# Designing an antibody against ClpS

An arginine reaches out from a helix on the bacterial Clp protease adapter protein ClpS, beside a loop that leads into a strand. This patch is the site for an antibody Fv. The structures and binding outcomes described here are computed, not measured.

Target sequence: MPDDTPTQRQEDDTEFESELPTVVAPKVALVFHDDPETPADFVLHLLERFCGQDETRAREIVRRLADKGQAVAGEFNQAVGRIKLGQVQEAARGKYPFRATLEPLD

Starting design: VH: QVQLQQSGAELVRPGTSVKVSCKASGYSITVYGIEWIKQRPGQGLEWIGVIYFDDGNTNYNEKFRVKATLTADKSSSTAYMQLSSLTSDDSAVYFCARSARPYWGQGTLVTVSA VL: DIVMTQAAPSVPVTPGESVSISCRSSKSLVDSFGITQLFWFLQRPGQSPQVLIYRASNRYSGVPDRFSGSGSGTAFTLRISRVEAEDVGVYYCMQNLQQPLTFGSGTRLEIK

Structure prediction before any mutation:
Amino acid sequence: MPDDTPTQRQEDDTEFESELPTVVAPKVALVFHDDPETPADFVLHLLERFCGQDETRAREIVRRLADKGQAVAGEFNQAVGRIKLGQVQEAARGKYPFRATLEPLD
Amino acid sequence: QVQLQQSGAELVRPGTSVKVSCKASGYSITVYGIEWIKQRPGQGLEWIGVIYFDDGNTNYNEKFRVKATLTADKSSSTAYMQLSSLTSDDSAVYFCARSARPYWGQGTLVTVSA
Amino acid sequence: DIVMTQAAPSVPVTPGESVSISCRSSKSLVDSFGITQLFWFLQRPGQSPQVLIYRASNRYSGVPDRFSGSGSGTAFTLRISRVEAEDVGVYYCMQNLQQPLTFGSGTRLEIK
Repeated sequence: MPDDTPTQRQEDDTEFESELPTVVAPKVALVFHDDPETPADFVLHLLERFCGQDETRAREIVRRLADKGQAVAGEFNQAVGRIKLGQVQEAARGKYPFRATLEPLD
Repeated sequence: QVQLQQSGAELVRPGTSVKVSCKASGYSITVYGIEWIKQRPGQGLEWIGVIYFDDGNTNYNEKFRVKATLTADKSSSTAYMQLSSLTSDDSAVYFCARSARPYWGQGTLVTVSA
Repeated sequence: DIVMTQAAPSVPVTPGESVSISCRSSKSLVDSFGITQLFWFLQRPGQSPQVLIYRASNRYSGVPDRFSGSGSGTAFTLRISRVEAEDVGVYYCMQNLQQPLTFGSGTRLEIK
């Protein structure tokens, strides 16, 4: 069965300066896609550098990606998710056929 | 080139233990685990479990949880499977295989004979 | 445990012709991303298994394009076109959706 545990950590690249409304914006999953050319160490780097994953969690995600073909790299609100997608795509551009997407969370 | 080199055939007596090795080379072992699979003569394939080099984590088929103990030595890139309390039902070829993107070792014949 | 069934213990084929080998699972092998977690292996006599197909339809590196996999859900097919003598052996399906990993009982390809 797929892992349905939500991401435990929120990245803090969003400033928190005041109390926000109680309505939570919709979240998206940043999904990584396996390919035969992108090195596992590069994927590990993307997870640690851009997706807020510690070493232990990043290794679990890389294992799942290699094993199943896709894995959730993180869960974010939609605006943050778009930023993270852009960061990982730019890091891979011209180097590897690496793909990531944003998928709605229900 | 990916290689999984297994230890040689074993002829052992009932009630004893045996340890089979699987040396991995030709790839980065940090992401991939080593799976162990049993094949009795003329029989199908049974998954025993998996072990990972970097943290030693294991998952076992419940059928084999008492029978098999998986260990790994990252510094030598070698995974091990110990089978305990051997009976004739344990006579089989045992394969190791890389997880996720399988490449199979050559197999190790274990024969349990009184 | 997911039961994998290969109903035909053997299939005969004339060299140069095509053959299909079937496999069924006791539950859907489609994961939450829509990926079918199924492998096909070939074990030639006296050898270890080798991967032919992963995720139901993707050929492994070095596998000729005359091998193709199809199916989703609970029913799967390996098709071998232009069968050659070196294709003889036992073909296994295996599910990788959940542990324990489980295999079909195998289908022997026999040259007539």

The prefixes H: and L: mark the antibody's heavy and light chains, each numbered sequentially. Residues without a prefix, such as that arginine, R63, belong to ClpS. Each mutant is built on the best design so far and compared with it.

1. Problem: What does L:F33→V do in CDR-L1? Solution: The mutant ranks far worse. The phenylalanine lies against V31, Q70 and A71 on the target's strands, and with valine the complex cannot be modelled reliably. A short, branched side chain probably cannot cover the same surface.

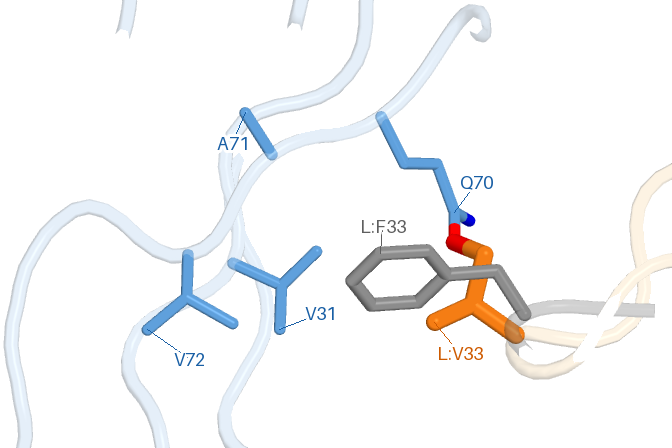
L:F33→V beside V31, Q70, A71 and V72, with the old side chain gray, the new one orange and the target's residues blue. In every panel, a dashed line is a polar contact in that particular model; the text goes by what most predictions agree on, which may be fewer bonds.

2. Problem: How does L:F33→Y fare? Solution: It is predicted to be strongly deleterious, again leaving the binding mode uncertain. Tyrosine keeps the ring that meets V31, Q70 and A71, so aromatic character alone seems insufficient. The added hydroxyl may lack room or a polar partner.

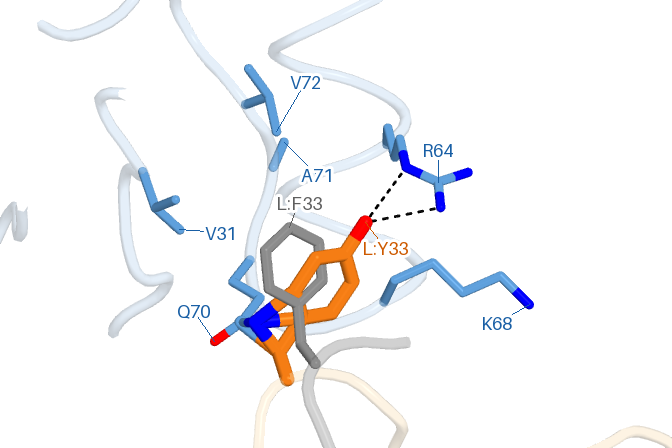
L:F33→Y with V31, K68, Q70, A71 and V72.

3. Problem: What follows from L:D31→N, in the same loop? Solution: The modelled interface improves, and this becomes the best design so far. Aspartate only grazes K68, whereas asparagine hydrogen bonds to its backbone, plausibly because an amide can donate to a carbonyl and a carboxylate cannot. Elsewhere, the backbones of H:T30 and H:V31 gain hydrogen bonds to R63, H:D55 loses its salt bridge there, and L:Q37 moves its hydrogen bond from the backbone of K68 to that of D67.

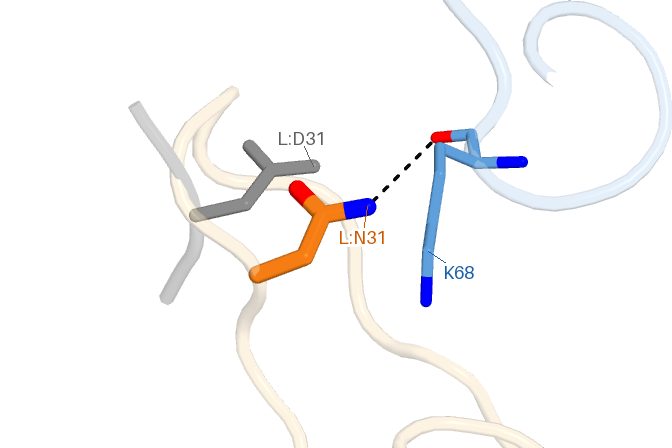
L:D31→N next to K68.

4. Problem: What happens when L:F33→L is paired with the framework substitution L:Y54→K? Solution: The pair ranks far worse. Beforehand, L:F33 touches Q70 and L:Y54 just brushes P36; afterwards, no dependable binding mode emerges. Losing the phenylalanine is a plausible cause, given the earlier mutants, but the lysine may also contribute.

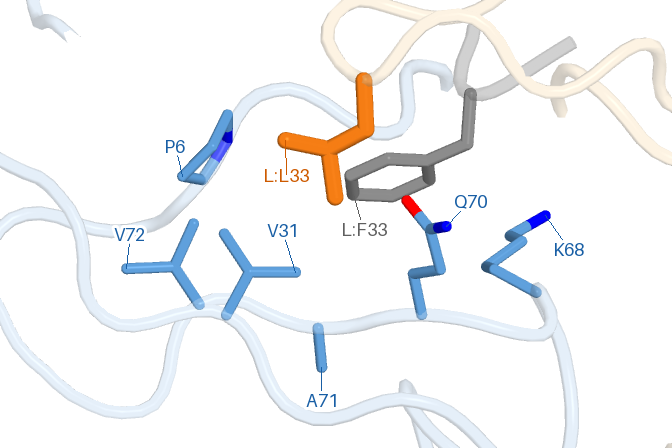
L:F33→L with V31, K68, Q70, A71 and V72.

5. Problem: What is the effect of H:Y52→D in CDR-H2? Solution: It is expected to reduce affinity. The tyrosine rests against R63, and aspartate replaces that contact with a salt bridge. With H:D54 already pairing with this arginine, another charge may be worth less than a ring lying alongside it.

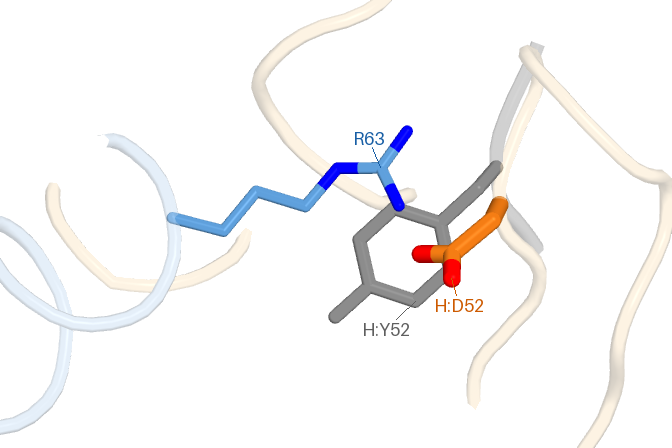
H:Y52→D beside R63.

6. Problem: Does H:T30→Q in CDR-H1 change the ranking? Solution: It is predicted to be neutral, and threonine stays. Glutamine keeps the hydrogen bond from its backbone to R63 and also reaches R59. Contact between such flexible, polar side chains may offer little net gain.

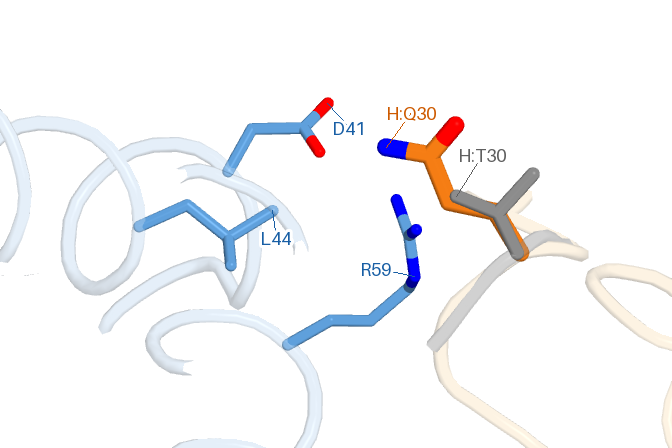
H:T30→Q near D41, L44 and R59.

7. Problem: How does CDR-L1 respond to L:I35→F? Solution: The modelled interface deteriorates sharply. Both side chains sit against G69 and Q70, but in the mutant L:Q37 loses its packing with K68, and the backbone of L:L97 loses its hydrogen bond to that lysine. The bulkier ring may push the light chain out of position.

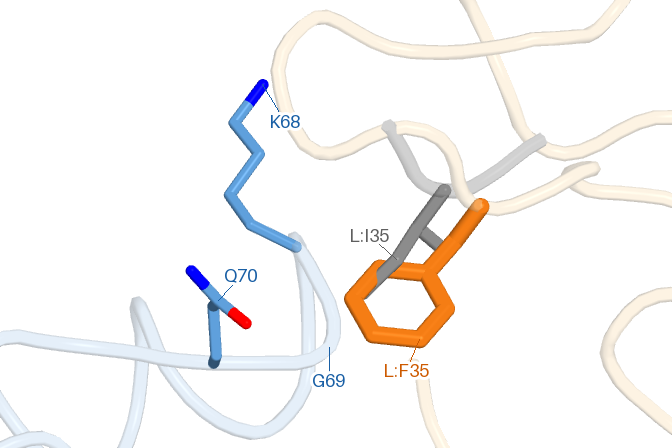
L:I35→F with K68, G69 and Q70.

8. Problem: What comes of L:N31→H? Solution: This mutant ranks worse. Histidine leans against K68 without asparagine's hydrogen bond to the backbone. H:T30 and H:V31 also lose their bonds to R63, although the H:D55 salt bridge returns. The ring's hydrogen-bonding atoms may be poorly placed to stand in for the amide.

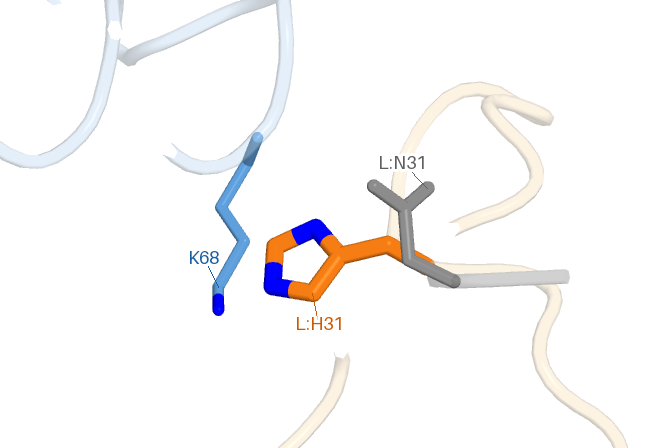
L:N31→H beside K68.

9. Problem: How do H:T30→F and H:D54→T behave together? Solution: The combination is predicted to be deleterious. Phenylalanine contacts R59, but the backbone hydrogen bond from this position to R63 disappears. In CDR-H2, H:D54 forms salt bridges with R59 and R63, while threonine makes no lasting contact with ClpS. Removing a negative charge beside these arginines is a likely cost, though neither substitution is tested alone.

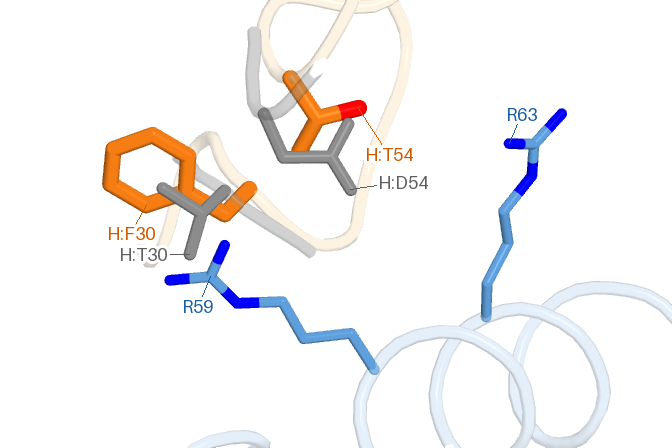
H:T30→F and H:D54→T with R59 and R63.

10. Problem: What does H:S28→T do in CDR-H1? Solution: The ranking is essentially unchanged, so serine remains. Either hydroxyl hydrogen bonds to D41, and the extra methyl group appears to add little. The bond from L:L97 to K68 is lost without an evident penalty, so its loss alone probably does not explain mutant 7.

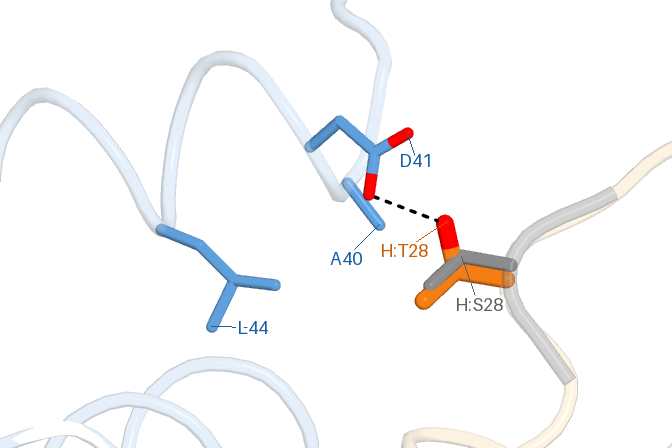
H:S28→T near A40, D41 and L44.

11. Problem: What is the result of H:T30→W? Solution: It is expected to enhance affinity and is carried forward. Tryptophan keeps threonine's backbone hydrogen bond to R63, spreads over L44, R59 and V62, and hydrogen bonds to D41. Its broad ring and NH group plausibly suit this partly greasy, partly charged surface better than glutamine does. The gain comes despite H:Y52 and H:V31 losing contacts with R63.

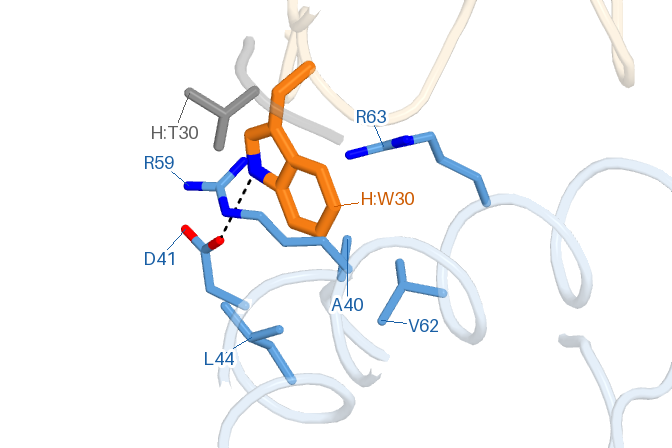
H:T30→W among A40, D41, L44, R59, V62 and R63.

12. Problem: What do H:Y32→W in CDR-H1 and L:R55→N in CDR-L2 do jointly? Solution: They rank far worse. Tryptophan touches A66 just as tyrosine does. L:R55, however, forms a salt bridge with D34 and a hydrogen bond to the backbone of A66, and the shorter, uncharged asparagine keeps neither. That loss is the likelier explanation, but the effects cannot be separated.

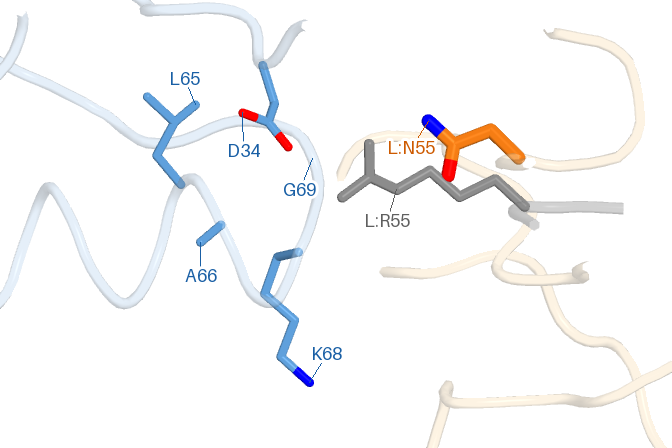
L:R55→N with D34, L65, A66, K68 and G69.

13. Problem: How does L:N31→L compare? Solution: The modelled interface deteriorates. Leucine is close to asparagine in size and lies against K68, but its side chain cannot hydrogen bond to the backbone. As with histidine, the H:D55 salt bridge to R63 reappears, apparently without making up the difference.

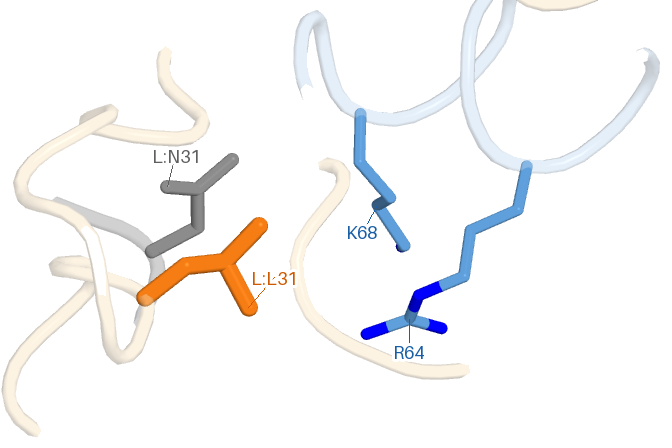
L:N31→L near R64 and K68.

14. Problem: What happens with H:V31→L in CDR-H1 plus H:A100→P in CDR-H3? Solution: The mutant ranks better and becomes the best design so far. Valine touches only V62, whereas leucine also reaches A40, L44 and R59, and its backbone hydrogen bonds to R63. Alanine skims A66 and D67, while proline settles against them and R63. H:Y52 regains its contact with R63, though H:W30 gives up D41 and V62. Fuller packing along the helices may explain the gain, which cannot be assigned to either substitution alone.

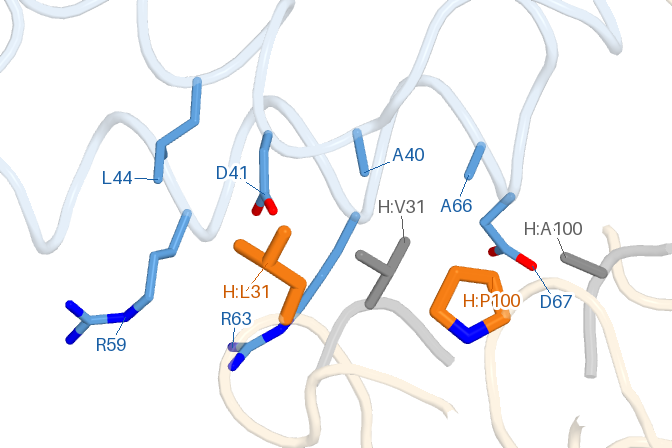
H:V31→L and H:A100→P with A40, L44, R59, R63, A66 and D67.

15. Problem: What does L:N31→V do? Solution: It is expected to reduce affinity. The hydrogen bond to the K68 backbone goes, and valine, short and nonpolar, finds no persistent contact in its place. In the heavy chain, H:W30 regains D41 but loses its bond to R63, and H:L31 slips away from A40 and L44.

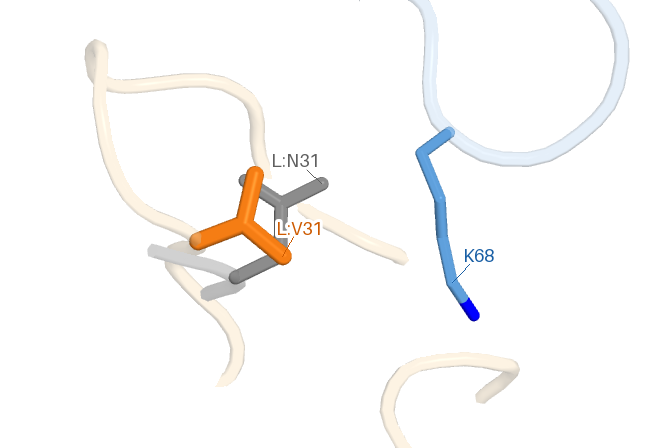
L:N31→V next to K68.

The best design overall is mutant 14, which carries L:D31→N, H:T30→W, H:V31→L and H:A100→P. It ranks far better than the starting design, and its interface is predicted with confidence.

Final design: VH: QVQLQQSGAELVRPGTSVKVSCKASGYSIWLYGIEWIKQRPGQGLEWIGVIYFDDGNTNYNEKFRVKATLTADKSSSTAYMQLSSLTSDDSAVYFCARSPRPYWGQGTLVTVSA VL: DIVMTQAAPSVPVTPGESVSISCRSSKSLVNSFGITQLFWFLQRPGQSPQVLIYRASNRYSGVPDRFSGSGSGTAFTLRISRVEAEDVGVYYCMQNLQQPLTFGSGTRLEIK

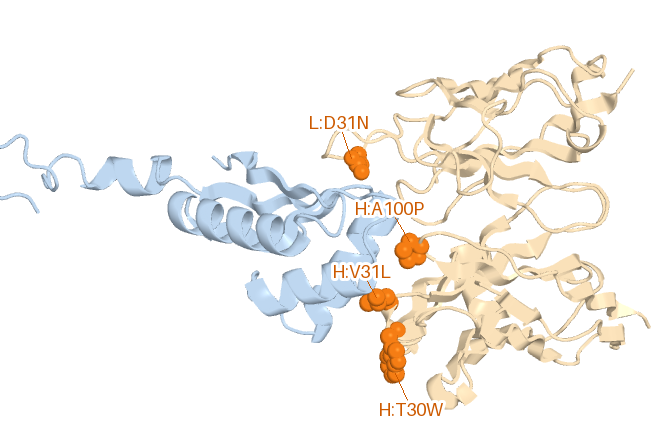
The whole final complex, with ClpS pale blue, the antibody pale orange and the side chains that differ from the start as orange spheres.

So what does ClpS want from a binder? Along its helices, the predictions favor substantial hydrophobic side chains: tryptophan at H:30, and the pairing of leucine at H:31, over A40, L44, R59 and V62, with proline at H:100, against R63, A66 and D67. Around R63, they favor a ring at H:52 over another acid, and probably an aspartate at H:54, which also engages R59.

At the loops and strands, the predictions favor a precise fit. Asparagine at L:31 bonds to the K68 backbone and outranks aspartate, histidine, leucine and valine. Phenylalanine at L:33 and isoleucine at L:35 cover the surface around Q70. Arginines at L:55 and H:101 pair with D34, and L:N96 hydrogen bonds to D67 and K68, although H:101 and L:96 are never varied. The changes to avoid are those with the largest predicted penalties: shrinking L:F33 or giving it a hydroxyl, putting a bulky ring at L:35 and, less certainly, removing the arginine at L:55.